# Mutating a minibinder against D,D-heptose 1,7-bisphosphate phosphatase

The target was D,D-heptose 1,7-bisphosphate phosphatase from Microbacteriaceae.

Target sequence: MDTLTQETRRRNTSGRQWCLFLDRDGVINTRIIDGYVRTWEQFAFEPGALEALAVLAQWAPRIVVVTNQQGVGKGLMTAADLDDIHRRMRLEIEGAGGRVDDIRVCPHLVGADCDCRKPAPGMALSYLAQHPEVDAALSVMVGDTESDIEMGRRLGARTGGTMTVRIDAVDDPHADVTFPTLAAFAAAAGPDHSAE

Starting binder sequence: MSDREKVLRAARYYKKLFRNYYVAEERLGIPITEKQKRVDKEQMDIIVEALKKAGLVEAFLERLKSYLPPEEYEEVKEEVR

Computed backbone of the complex, before any changes:
């Protein structure tokens, strides 16, 4: 039984609340190269992402987006602009049968020395501190960059465990598992439809 | 960012794009929306412009050839040249 199958069964049989932390850019929506999604017109869901989120909503009791948005700190968009993008994103996700329980944003410049910009685990730690009923050691972190995987490792060091999932066409030996798309991960990890 | 890193980033973007479209359309039966195509085209154009400015188109095409099936590679090659 591989790592993903074991970790999926462990969560499925735990009876506990746990959190799936998701990166936004490059996982849920197409990443803007050398820039930022600043308007809803620039926001496009990755192919299969809405369907994947519907599957994940049936599996993960908490789904929290964790996203670095330096465009706010750079003044390229306002916090209100980002809130509008996230409101519209949630409406589309909900309309497809998915769920996002919270969205955590780091708006700071890289040089701001904050504790929330990934790879620092501050966005996830803040959520977990506000929700003590959630078993932090069963957390899952999904992202498309080395920064996301490092965030997951740092989170696990604080919580006692985290499964890290890399979204990439090329296997990441630093992640627990790699999938080419969120949809491929959701199909593999979602509710077990065959129990023997 | 080094020339090698620019080429690799560009080639990985195209690999991911074609893989995602294949998985959605052929494996899952999910159509690619016009918004998704438009945003991806805009990103491809940004990539190609940067490669042309840096003189890296041929290096990019060489890397991309190892990433894509021949038909898809030729489509990109015709578009970027």
């Amino acid at each position: 039984m591989d790592t993903l199958t074991q970790e999926t069964r462990r969560r499925n049989t735990s009876g506990r609340q746990w959190c799936l932390f998701l990166d936004r850019d490059g996982v849920i929506n197409t990443r803007i190269i050398d820039g930022y999604v600043r308007t809803w017109e620039q926001f496009a869901f990755e192919p299969g992402a809405l369907e994947a989120l519907a599957v994940l909503a049936q599996w993960a009791p908490r789904i929290v987006v964790v996203t670095n948005q330096q465009g706010v700190g750079k003044g390229l968009m306002t916090a209100a602009d980002l809130d509008d993008i996230h409101r519209r994103m949630r409406l589309e996700i909900e309309g497809a049968g998915g769920r996002v329980d919270d969205i955590r944003v780091c708006p700071h410049l890289v040089g701001a020395d904050c504790d929330c910009r990934k790879p620092a685990p501050g966005m996830a730690l803040s959520y977990l501190a506000q929700h003590p009923e959630v078993d932090a050691a069963l957390s899952v972190m999904v992202g498309d960059t080395e920064s996301d995987i490092e965030m997951g490792r740092r989170l696990g060091a604080r919580t006692g465990g985290t499964m890290t999932v890399r979204i990439d066409a090329v296997d990441d030996p630093h992640a627990d598992v790699t999938f080419p798309t969120l949809a491929a991960f959701a199909a593999a990890a979602g509710p077990d439809h065959s129990a023997e | 960012m080094s020339d090698r890193e620019k080429v690799l980033r560009a080639a990985r973007y195209y690999k991911k794009l074609f893989r995602n479209y294949y998985v959605a359309e052929e494996r899952l039966g999910i159509p690619i929306t016009e918004k998704q195509k438009r945003v991806d085209k805009e990103q491809m154009d940004i990539i190609v412009e940067a490669l042309k400015k840096a003189g890296l188109v041929e290096a990019f095409l060489e890397r991309l050839k190892s990433y894509l099936p021949p038909e898809e590679y030729e489509e990109v090659k015709e578009e970027v040249r």

All structures and outcomes here were predicted by a structural model and, though plausible, have not been checked by experiment.

## Phenylalanine in place of Arg19, isoleucine in place of Leu28 and Lys35

This candidate scored far below the starting binder, the first baseline, and could not be placed reliably on the target. Binder Arg19 had rested against target Pro180, while Leu28 only grazed the surface. Binder Lys35 had hydrogen-bonded to the backbone of target Trp40 and Phe43, which an isoleucine side chain cannot do.

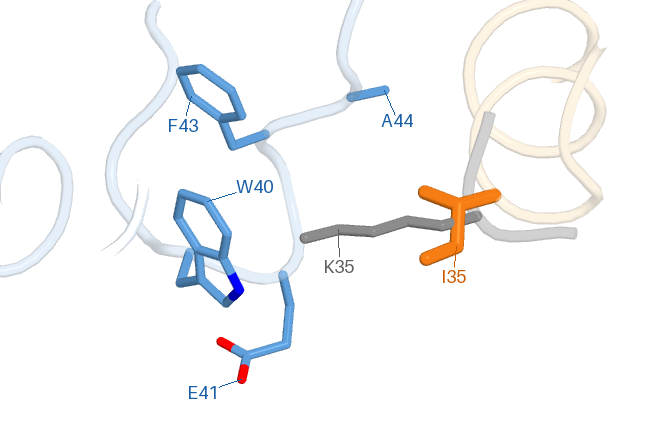
Isoleucine (orange) in place of Lys35 (gray), with target Trp40, Glu41 and Phe43 (blue). These views use one predicted model apiece and draw its polar contacts as dashes; the discussion ignores those that don't recur across predictions.

## Methionine in place of Lys15, tyrosine in place of Gln43

The pair underperformed badly in silico, leaving the binder's position uncertain. Binder Lys15 had touched target Ala169, and Gln43 had lain against target Ile32 while hydrogen-bonding to the Ile33 backbone. A bulky, rigid tyrosine may have been unable to reproduce that bond.

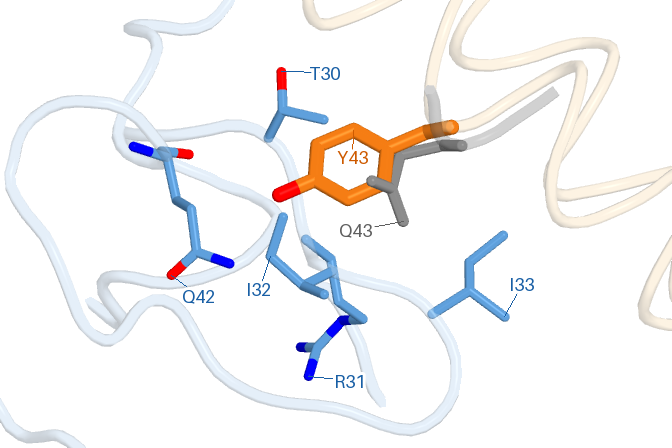
Tyrosine in place of Gln43, overlaid on the baseline pose near target Ile32 and Ile33.

## Threonine in place of Arg38, tryptophan in place of Ile47

By the model, this candidate was far less likely to bind, and no dependable complex emerged. Threonine was probably too short to keep binder Arg38's hydrogen bond to the target Glu41 backbone. Tryptophan may have crowded target Ile33, where binder Ile47 had fitted.

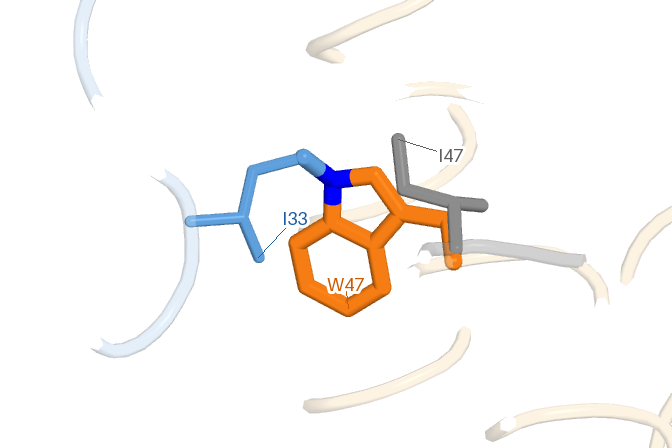
Tryptophan in place of Ile47, with target Ile33.

## Aspartate in place of Tyr13, histidine in place of Lys16, glutamine in place of Val39

These mutations scored far below the baseline, with no trustworthy placement. Binder Tyr13 had covered target Ile33, and Val39 had met target Thr30 and Ala44, so polar replacements plausibly cost hydrophobic packing. Histidine may also have missed binder Lys16's hydrogen bond to the target Gly26 backbone.

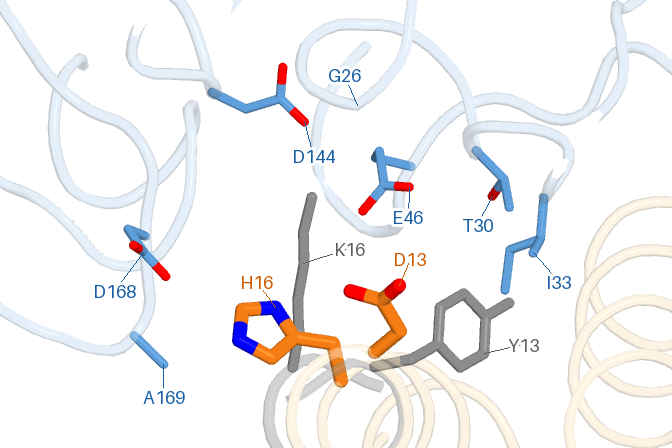
Histidine in place of Lys16 and aspartate in place of Tyr13, overlaid on the baseline pose near target Gly26 and Ile33.

## Tyrosine in place of Lys15, valine in place of Arg19

This candidate outperformed the baseline in silico by a wide margin, and both mutations were carried forward. On the binder's first helix, Lys15 had reached only target Ala169, whereas tyrosine also covered Val170. Valine kept Arg19's contact with target Pro180 and added Ala169, while binder Arg12 gained packing against target Val170. This nonpolar patch probably suited the new side chains better than two charged ones, though neither mutation was tested alone.

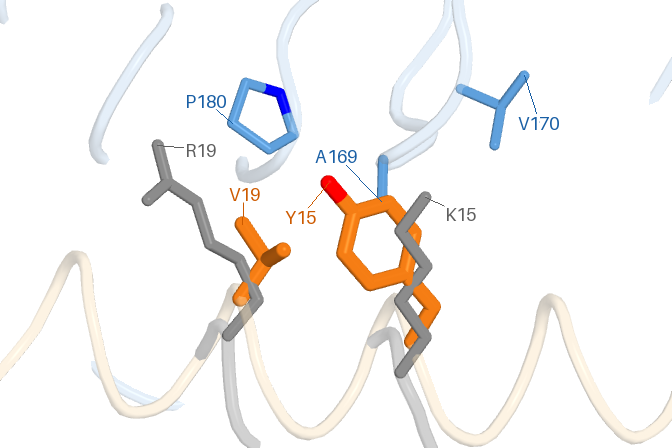
Tyrosine in place of Lys15 and valine in place of Arg19, with target Ala169, Val170 and Pro180.

## Serine in place of Thr33, isoleucine in place of Val39, tyrosine in place of Asp40

The trio scored below the new baseline and was dropped. Binder loop position 33 made no lasting contact either way. On the second helix, isoleucine added target Gln42. Binder Asp40 had only brushed target Thr30, but tyrosine leaned on Thr30 and Pro47 and hydrogen-bonded to the Phe45 backbone. Losses elsewhere may have outweighed these gains: binder Val19 left target Ala169 and Pro180, and binder Asn20 left target Thr181.

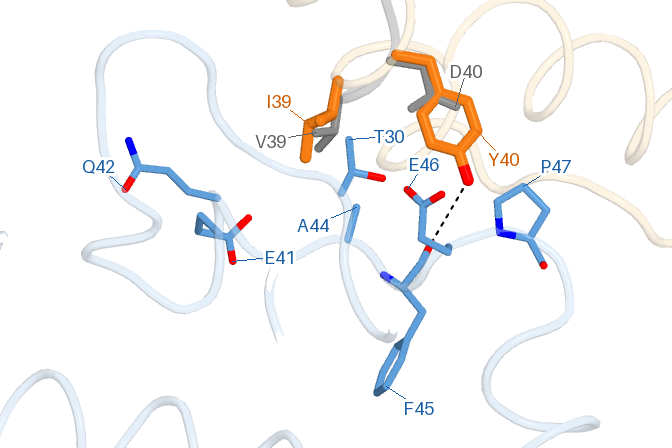
Isoleucine in place of Val39 and tyrosine in place of Asp40, with target Thr30, Gln42, Phe45 and Pro47.

## Serine in place of Arg12, arginine in place of Lys35, aspartate in place of Arg38

The model rated this candidate far less likely to bind and found no convincing arrangement. Serine removed the charge behind binder Arg12's salt bridge to target Asp168. The other mutations replaced two hydrogen-bond donors to the target backbone, and aspartate may have been repelled by target Glu41.

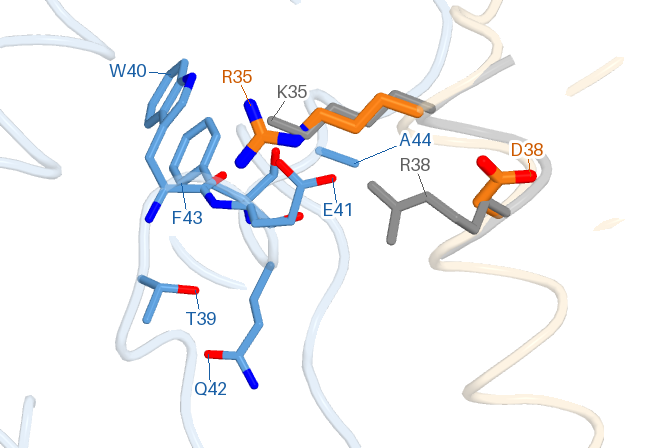
Arginine in place of Lys35 and aspartate in place of Arg38, overlaid on the baseline pose near target Trp40, Glu41 and Phe43.

## Alanine in place of Arg12, histidine in place of Gln36

Together these scored far below the baseline, with the complex unresolved. Alanine could not form the salt bridge to target Asp168 either. Binder Gln36 had touched target Pro47 and hydrogen-bonded to the Phe45 backbone, a geometry that histidine's ring may not have matched.

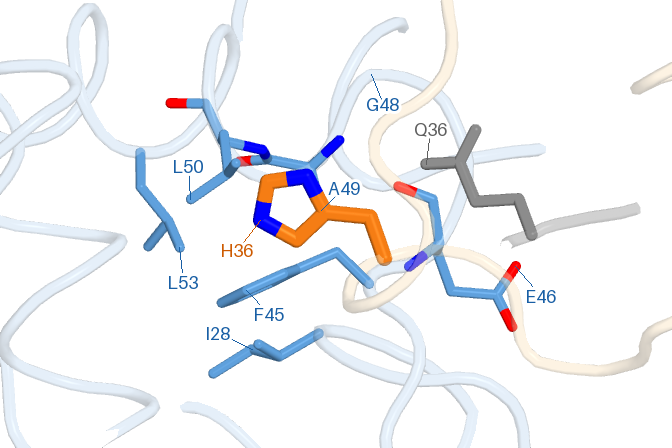
Histidine in place of Gln36, overlaid on the baseline pose near target Phe45.

## Tyrosine in place of Lys16, threonine in place of Val23

In silico, this candidate underperformed heavily and had no reliable binding mode. Binder Val23 had hardly met the target, but Lys16 had bonded to the target Gly26 backbone and formed a salt bridge with target Glu46. Losing that positive charge was one plausible cause.

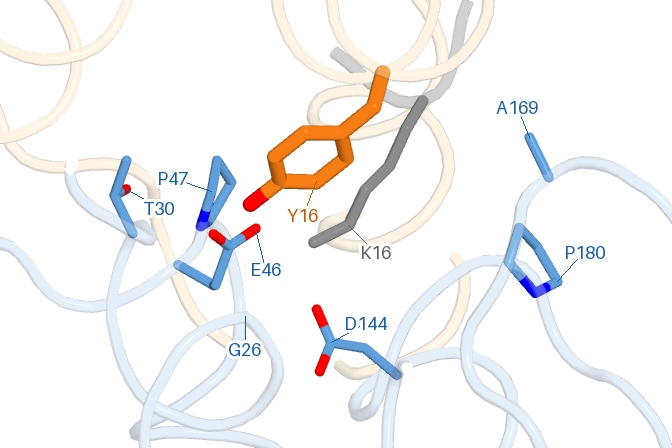
Tyrosine in place of Lys16, overlaid on the baseline pose near target Gly26 and Glu46.

## Phenylalanine in place of Tyr15 and Val39, asparagine in place of Gln43

Binding became far less likely, by the model, and the orientation was uncertain. Binder position 15 kept its ring, but a new ring at 39 may have crowded target Thr30 and Ala44. Asparagine, one carbon shorter than glutamine, perhaps fell short of the target Ile33 backbone.

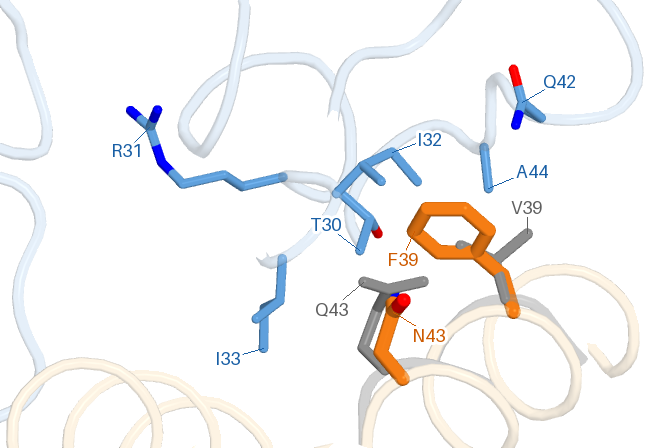
Phenylalanine in place of Val39 and asparagine in place of Gln43, overlaid on the baseline pose near target Thr30, Ile33 and Ala44.

## Histidine in place of Ile30, glutamate in place of Gln43

This pair scored far below the baseline and yielded no credible complex. Ile30, in a binder loop, had nestled against target Gly48 and Glu51, packing that the more polar histidine may have disturbed. Glutamate resembles glutamine in shape, but its charged side chain cannot donate a hydrogen bond, which may have mattered at target Ile33.

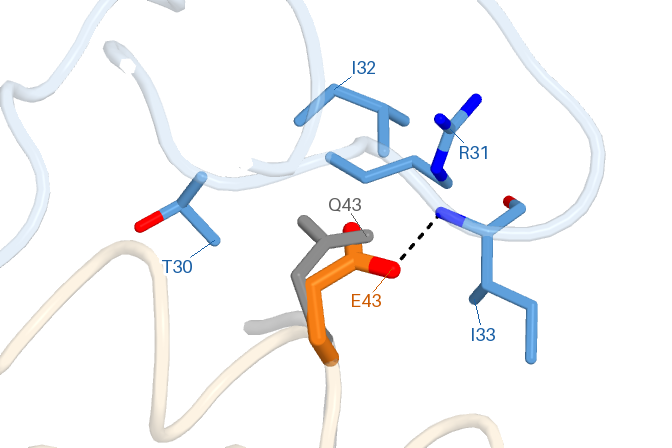
Glutamate in place of Gln43, with target Ile32 and Ile33.

## Tryptophan in place of Tyr15, phenylalanine in place of Leu28

The candidate greatly underperformed the baseline in silico. Tryptophan kept target Ala169 but lost Val170, and phenylalanine gave up Leu28's contact with target Ala183. Binder Val19 and Asn20 also lost packing, although Tyr13 and Ile30 gained contacts. The larger side chains may have pushed part of the first helix away.

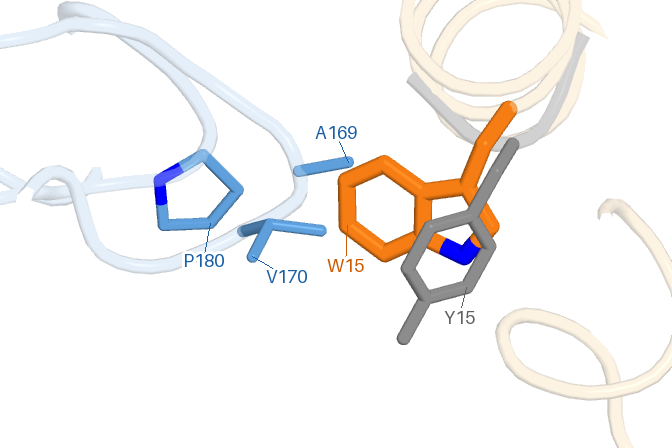
Tryptophan in place of Tyr15, with target Ala169, Val170 and Pro180.

## Tyrosine in place of Arg12 and Ala24

With these mutations the binder was far less likely to bind, by the model, which could not position it with confidence. Binder Arg12's charge pairing with target Asp168 was again removed. The small binder Ala24 had sat against target Pro47, probably leaving little room for a ring.

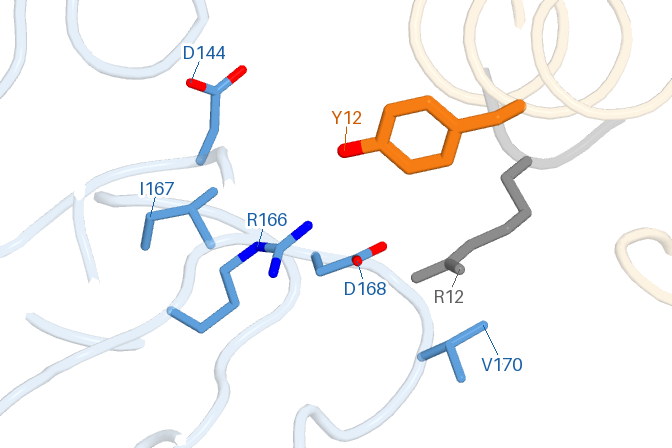
Tyrosine in place of Arg12, with target Arg166, Asp168 and Val170.

## Phenylalanine in place of Tyr13, arginine in place of Gln43

This candidate scored far below the baseline, without a settled placement. Both original binder residues had contacted target Ile33. Phenylalanine removed only a hydroxyl, whereas arginine brought length and charge beside target Ile32 and Ile33, perhaps the greater disturbance.

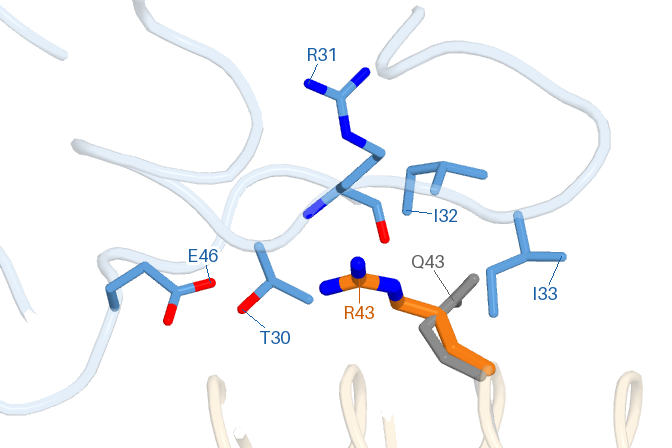
Arginine in place of Gln43, overlaid on the baseline pose near target Ile32 and Ile33.

## Arginine in place of Val19, isoleucine in place of Val39, tyrosine in place of Asp40

This combination outperformed the baseline in silico, and all three mutations were kept. Isoleucine traded target Thr30 for Gln42 and retained Ala44. Tyrosine again covered target Thr30 and Pro47 and hydrogen-bonded to the Phe45 backbone, plausibly filling space that aspartate had left open. The restored binder Arg19 had no stable contact, giving up valine's packing on target Ala169 and Pro180. Binder Tyr13 and Ile30 gained packing, while Arg12, Asn20 and Tyr21 lost some.

The same mutations at 39 and 40 had scored below this baseline alongside binder Ser33 and Val19. The contacts did not explain the reversal.

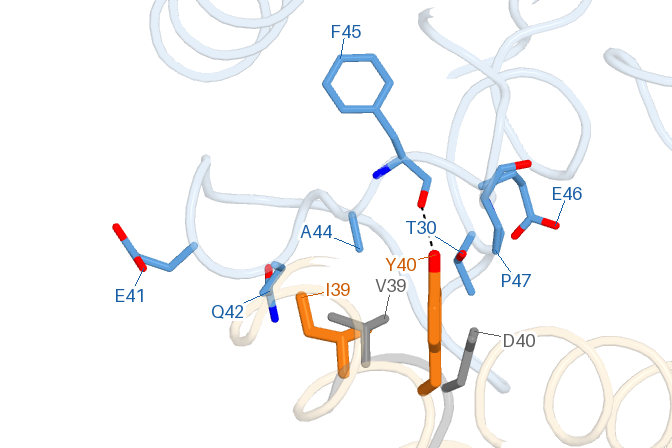
Isoleucine in place of Val39 and tyrosine in place of Asp40, with target Thr30, Gln42, Ala44, Phe45 and Pro47.

## What the predictions favored

The last candidate was the best overall and scored far above the start. It carried tyrosine in place of Lys15, isoleucine in place of Val39 and tyrosine in place of Asp40.

Final binder sequence: MSDREKVLRAARYYYKLFRNYYVAEERLGIPITEKQKRIYKEQMDIIVEALKKAGLVEAFLERLKSYLPPEEYEEVKEEVR

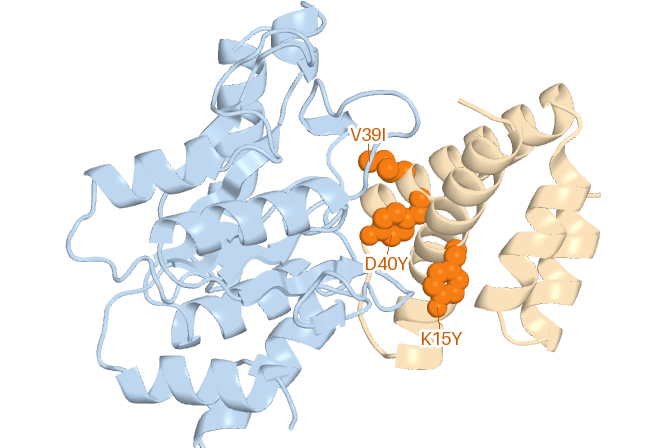
The final complex, with the target pale blue, the binder pale orange and side chains that differ from the start as orange spheres.

The predictions favored well-fitted packing against the target's loops. Binder Tyr15 and Tyr67 covered the patch at target Ala169 and Val170, and binder Tyr13 and Ile47 met target Ile33. A small Ala24, aliphatic Ile30 and Ile32, and aromatic Tyr40 on the binder surrounded target Pro47, while a branched aliphatic residue at binder position 39 suited target Ala44.

They also favored keeping the binder's polar anchors: Arg9 and Arg12 for target Asp34 and Asp168, Asn20 for target Glu46, and Lys35, Gln36 and Gln43 for the target backbone. Replacing binder Arg12, Lys16, Lys35, Gln36, Arg38 or Gln43 always accompanied a large predicted decline, as did tryptophan at 15 or aromatic rings at 24, 28, 39 or 47. Because every mutation came with others, these were changes to be wary of rather than individually proven causes.